# Editing a nanobody against an acetolactate synthase small subunit

The binder covered a helix face, an adjoining strand and nearby loops on the acetolactate synthase small subunit of a Candidatus Saccharibacteria bacterium. Helices offer hollows for side chains, while strand edges offer backbone hydrogen bonds. However plausible, all structures and binding effects here were computed, not measured.

Target: MKREGDHTYTLTLHVWNRPGVLVRCAQVFNRRSHNIESLHVTASGDEDISIMTITAFGKPAKMHQIVMQLQKIIDVKSVAEHQEA

Starting nanobody: DVQLVESGGGLVQPGGSLRLSCAASGRISSDNLMGWFRQAPGKEREFVVAIMRGGAIIDAVSLEGRFTISRDNAKNTVYLQINSLRPEDTAVYYCASVDLGLHNVFNVGTEYDYWGQGTLVTVSS

This is the structural model for those sequences.
Amino acid sequence: MKREGDHTYTLTLHVWNRPGVLVRCAQVFNRRSHNIESLHVTASGDEDISIMTITAFGKPAKMHQIVMQLQKIIDVKSVAEHQEA
Amino acid sequence: DVQLVESGGGLVQPGGSLRLSCAASGRISSDNLMGWFRQAPGKEREFVVAIMRGGAIIDAVSLEGRFTISRDNAKNTVYLQINSLRPEDTAVYYCASVDLGLHNVFNVGTEYDYWGQGTLVTVSS
Repeated sequence: MKREGDHTYTLTLHVWNRPGVLVRCAQVFNRRSHNIESLHVTASGDEDISIMTITAFGKPAKMHQIVMQLQKIIDVKSVAEHQEA
Repeated sequence: DVQLVESGGGLVQPGGSLRLSCAASGRISSDNLMGWFRQAPGKEREFVVAIMRGGAIIDAVSLEGRFTISRDNAKNTVYLQINSLRPEDTAVYYCASVDLGLHNVFNVGTEYDYWGQGTLVTVSS
């Protein structure tokens, strides 16, 4: 649910294709009690790498903190943050 | 090795409310995601909402505000509160479960390992 001052964010993660990476990423949101609007993991063109797409509503500072936590996860290669209009 | 039993469906008038329950039995991991789907007559099953064991919610934008999910981990039970019911909410409501730790490719709107048999919600006109 979108609240006053919230923006829609799309996070695109490139992750090593290993068990547990999806859960560890989702738990960053869980531990902060932050709702996930959608979550998808699909194949990339590289069999060792998957693309995880997460959308969520939030304030810029809170989302930046989530992105920084996601970047610390060992199997996460990169995190790209896009704020929707 | 997970069984899901839904309850709480029934006949209700427009504007009314219902609370559906889904009791899970068997081995439920800390990585468990449980959710609700619905299928109206003649339509494809659609994702409603899901909740992780830790409390994070994944919510379908098109249904925002009227459907509220909660979870009692001690009872391995998930609840769906449906408010302001409309005739288009008439459907069989299915509970579904998946262990996220077992999947490297996953779509939250479709890919669950275990399903209940459903509970019918009818909203009269």

Residues are numbered sequentially along each chain, without an antibody scheme. Edits always refer to the binder, and each mutant was built on the best design so far and compared with it.

## 1. G54S + N104E

Predicted affinity decreased following G54S + N104E. In CDR2, G54 had grazed target N30, while CDR3's N104 had hydrogen-bonded to target N17 and rested against R18 and P19. The mutant could not be placed reliably, so contacts could not explain the loss.

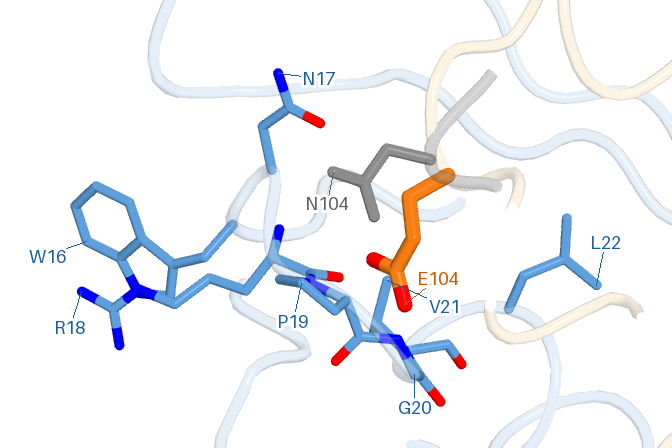
N104E on the earlier pose near target N17, R18 and P19, with the old side chain gray, the new one orange and target residues blue. Here and below, any dashes link polar atoms that lie close in one sampled model; a bond that most other predictions lack is treated as absent in the text.

## 2. A56G + F106P

Introducing A56G + F106P lowered predicted binding. Binder A56 had hydrogen-bonded through its backbone to target N30, and binder F106 had touched target L22 and paired backbones with V41. No dependable pose emerged, but proline lacks an amide hydrogen and may have disrupted that pairing.

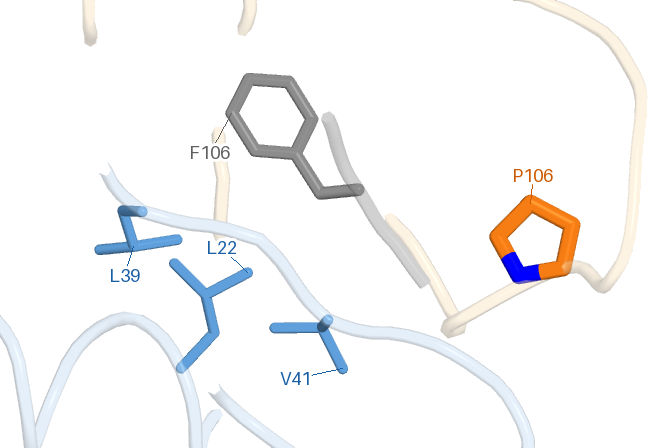
F106P on the earlier pose, with target L22, L39 and V41.

## 3. D59G + N104R

The D59G + N104R mutant was predicted to bind far tighter and became the best design so far. In CDR2, D59 had only skimmed the target strand, whereas G59 formed a backbone hydrogen bond with target I36. Binder R104 still touched target N17 but lost the asparagine's hydrogen bond and other contacts. Glycine's flexibility may have let the backbones meet, although neither edit was tested alone.

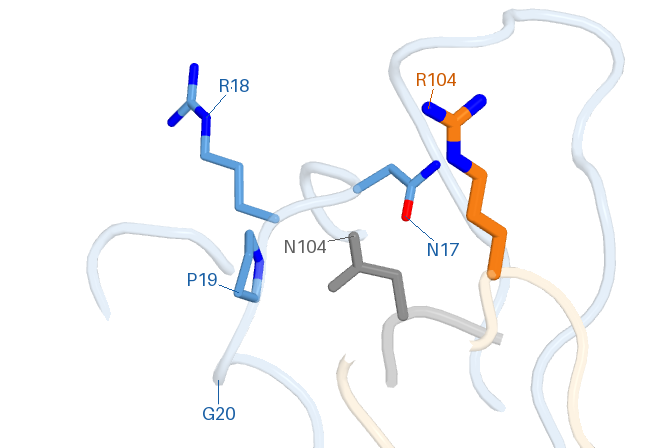
N104R beside target N17, R18, P19 and G20.

## 4. I58M + V108F

The predicted consequence of I58M + V108F was greatly weakened binding. In CDR2, M58 kept isoleucine's contact with target I36 but lost S38. In CDR3, F108 touched target L39 without valine's backbone bond to it. The binder shifted, perhaps because the larger side chains did not fit together with the strand pairing.

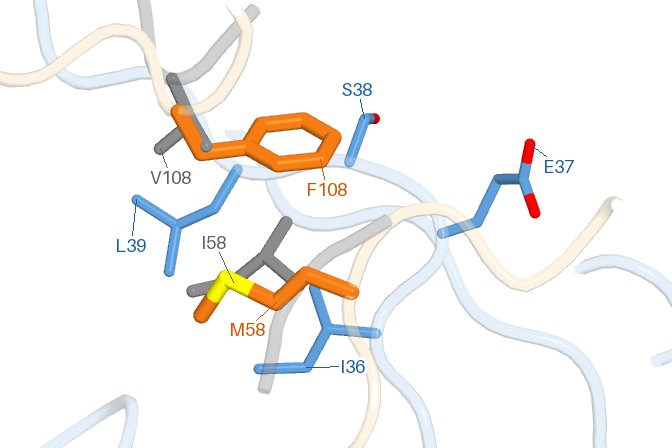
I58M + V108F along target I36 to L39.

## 5. R104A + V108I

Modelled affinity fell after R104A + V108I. As the pose moved, binder A104 traded target N17 for R18 and P19. Binder I108 retained the backbone bond to target L39 but no longer nestled against it, so that bond alone apparently did not secure the fit.

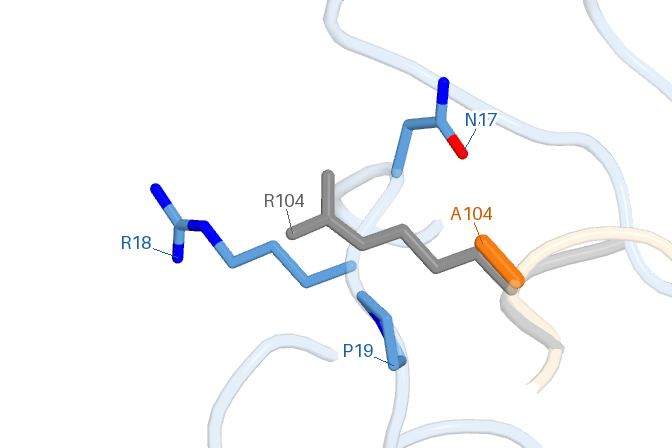
R104A near target N17, R18 and P19, with the old binder laid onto the new pose.

## 6. I58K + N107S

Introducing I58K + N107S sharply lowered predicted binding. Binder I58 had lain against target I36 and S38, and CDR3's N107 against target H40. The new pose was too uncertain to read, though a charge beside hydrophobic I36 could be costly.

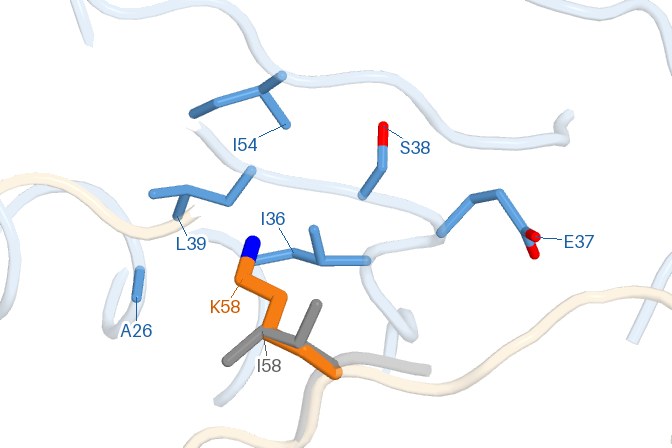
I58K on the earlier pose, with target A26, I36 to L39 and I54.

## 7. G55N + I58M + R104N

The G55N + I58M + R104N mutant was expected to bind about as well as the best design so far, which stayed in place. In a shifted pose, CDR2's N55 turned a glancing contact with target N30 into a backbone hydrogen bond. Binder M58 lost target S38, and binder N104 only brushed the N17 loop. Gains and losses may have cancelled.

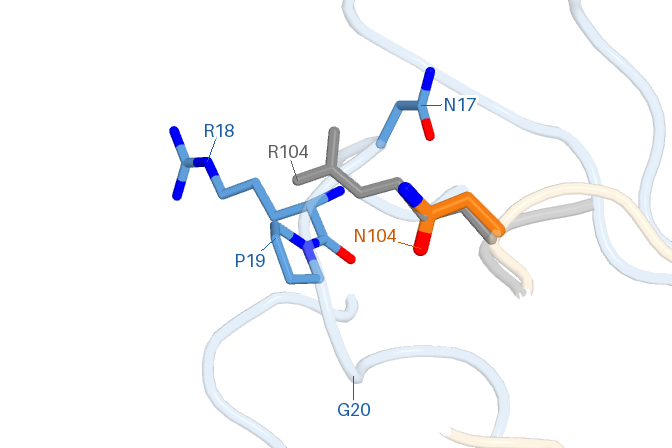
R104N near target N17 to G20, with the old binder laid onto the new pose.

## 8. G55N + R104N + G109D

The computed consequence of G55N + R104N + G109D was roughly preserved binding, and the edits were not kept. The pose shifted, with binder N55 skimming target N30 and N35, and binder N104 lying against target N17, R18 and P19. CDR3 position 109 made no lasting contact before or after. Arginine at 104 again seemed dispensable.

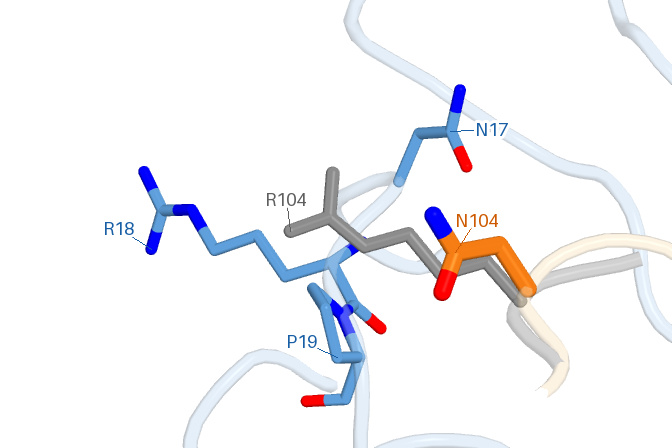
R104N near target N17, R18 and P19, with the old binder laid onto the new pose.

## 9. G55N + V108F + E111Q

Predicted affinity increased following G55N + V108F + E111Q, giving a new best design so far. Binder F108 kept the backbone bond to target L39 and extended valine's contact to S38 and H40. Binder N55 touched lightly, and position 111 stayed off the target. As the pose shifted, the backbones of binder G54 and A56 gained hydrogen bonds to target S33 and N30, respectively. Given mutant 4, the ring probably suited this site only when the strand pairing survived.

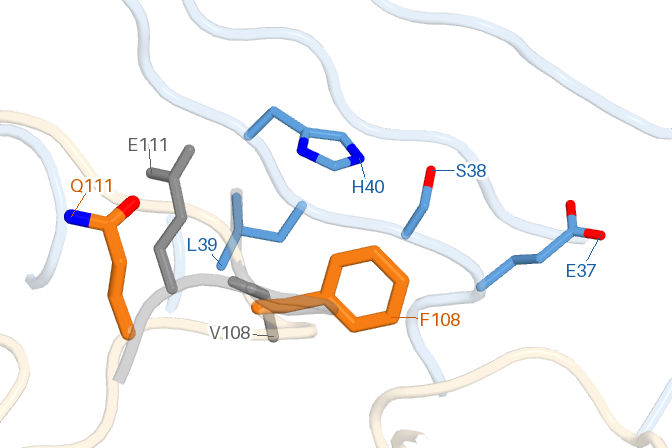
V108F + E111Q, with target E37 to H40.

## 10. R53Y + H103Y

Introducing R53Y + H103Y greatly reduced modelled binding. Before and after, CDR2 position 53 only grazed target N30, and CDR3 position 103 only grazed target L22. The contacts did not explain the drop.

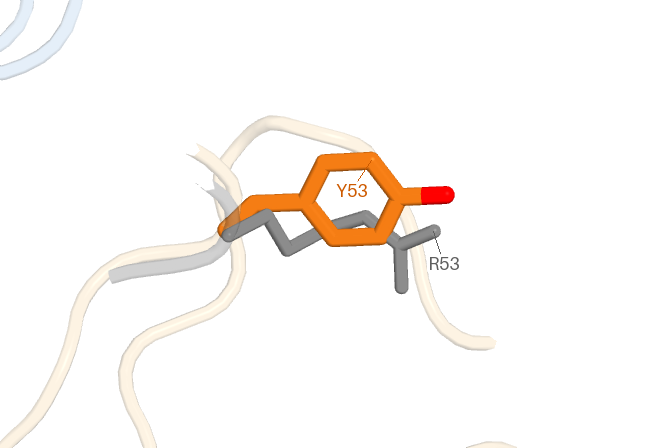
R53Y, with no target residue close enough to be drawn.

## 11. D31N + G59D

The D31N + G59D mutant was predicted to bind far more weakly. In CDR1, N31 still touched target V23 but lost aspartate's hydrogen bond to Q27. Binder D59 paired with target I36 but lost the backbone bond that glycine had by then made to E37, and binder I57 left target N35. This fitted a preference for glycine at 59, though D31N may have contributed.

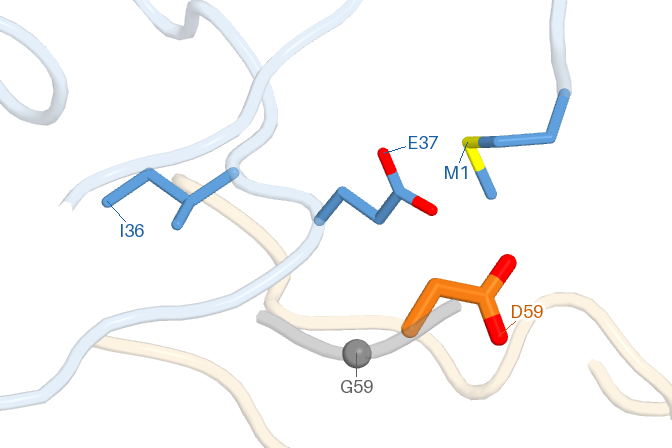
G59D beside target M1, I36 and E37.

## 12. D31T + L100R + R104P

The modelled consequence of D31T + L100R + R104P was much weaker binding, with no trustworthy pose. Binder D31 had bonded to target Q27, CDR3's L100 had covered target L22 and V23, and binder R104 had bonded to the backbone of target N17. Charge on that hydrophobic helix patch, or proline's rigidity, may have interfered.

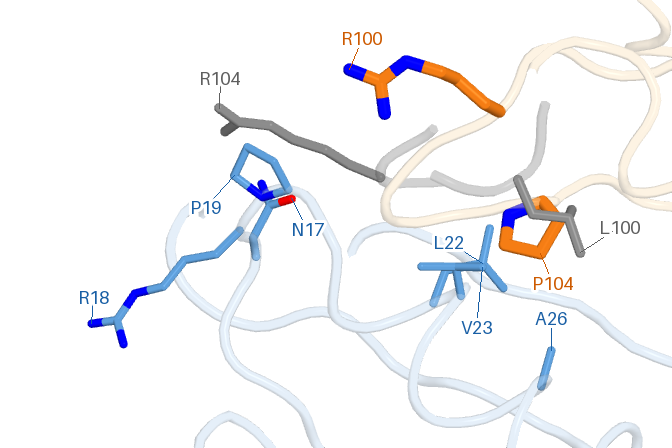
R104P + L100R on the earlier pose, with target N17 to P19, L22, V23 and A26.

## 13. S30Q + G54L

Predicted affinity dropped steeply following S30Q + G54L. CDR1's Q30 gained a backbone hydrogen bond to target Q27, which serine had only brushed. Binder L54 kept glycine's bonds to target N30 and S33 and also leaned on N30. However, binder F106 lost its contact with target L39 and its pairing with V41, which may have outweighed the local gains.

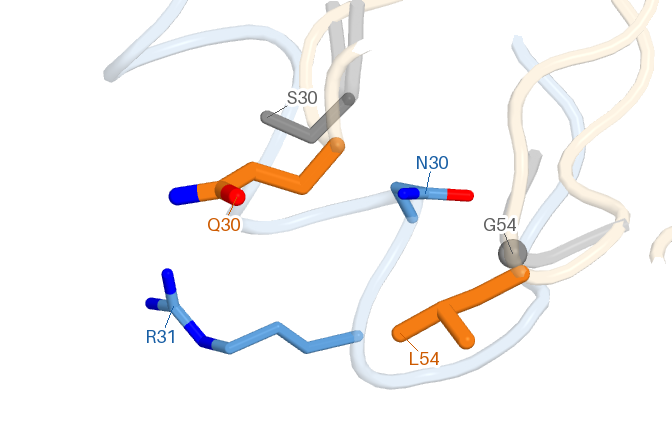
G54L + S30Q, with target N30 and R31.

## 14. D31H + M52F + F106M

Introducing D31H + M52F + F106M severely lowered predicted binding and left the pose unresolved. Binder D31 had met target V23 and Q27, CDR2's M52 target A26 and N30, and binder F106 target L22, L39 and V41. The new rings may have crowded the helix, but no edit could be singled out.

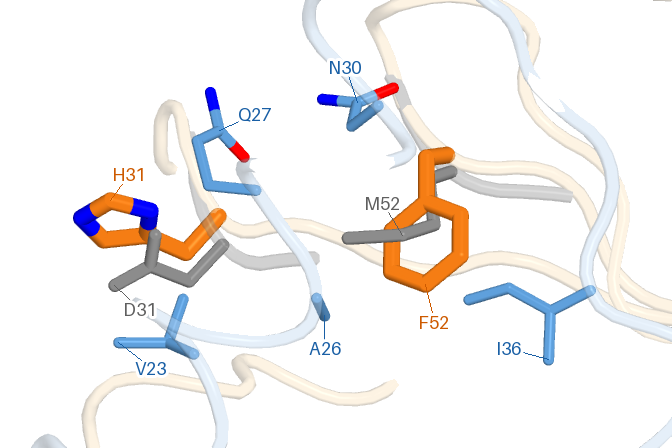
M52F + D31H, with target V23, A26, Q27, N30 and I36.

## 15. S30T + F106S

The S30T + F106S mutant was expected to bind more weakly. Binder T30 gained a backbone bond to target Q27. Binder S106 hydrogen-bonded to target N17 but gave up L22, L39 and V41, while binder F108 lost its L39 pairing. The small polar side chain apparently could not replace a hydrophobic anchor.

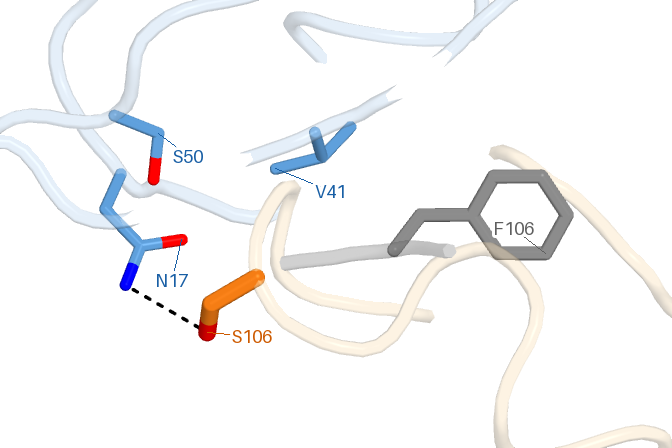
F106S near target N17, V41 and S50, with the old binder laid onto the new pose.

## 16. I58M + G109D

The predicted consequence of I58M + G109D was strengthened binding, and both edits were kept. Where binder I58 had touched only target I36, the longer, flexible M58 also reached L39. Binder D109 made no persistent contact. Methionine had not reached L39 in mutants 4 and 7, so any benefit probably depended on the surrounding residues and pose.

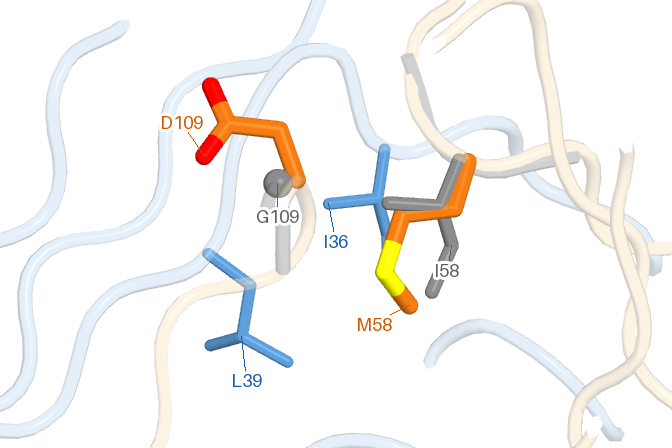
I58M + G109D, with target I36 and L39.

## What this target wants

The best design overall carried G55N + I58M + D59G + N104R + V108F + G109D + E111Q. It was predicted to bind far better than the start, with a confidently modelled interface.

Final nanobody: DVQLVESGGGLVQPGGSLRLSCAASGRISSDNLMGWFRQAPGKEREFVVAIMRGNAIMGAVSLEGRFTISRDNAKNTVYLQINSLRPEDTAVYYCASVDLGLHRVFNFDTQYDYWGQGTLVTVSS

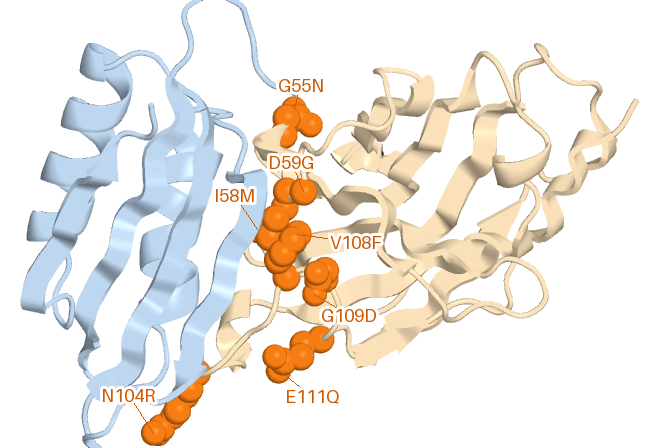
The final complex, with the target pale blue, the binder pale orange and changed side chains as orange spheres.

The predictions favored backbone pairing along the target strand: binder I57 and G59 at target I36 and E37, binder F108 at L39, and binder F106 at V41. They favored glycine at 59, a hydrophobic chain at 58, and aromatic rings at 106 and 108, provided the pairing held.

On the helix, they favored keeping binder L100 against target V23, M52 against A26 and N30, D31 bonded to Q27, and a small G54 near N30 and S33. Position 104 tolerated arginine or asparagine.

Designs fared worse with positive charge at 58 or 100, proline at 104 or 106, or tyrosines at 53 and 103, although these edits were never isolated. Above all, the predictions argued against gaining peripheral hydrogen bonds at the expense of strand pairing.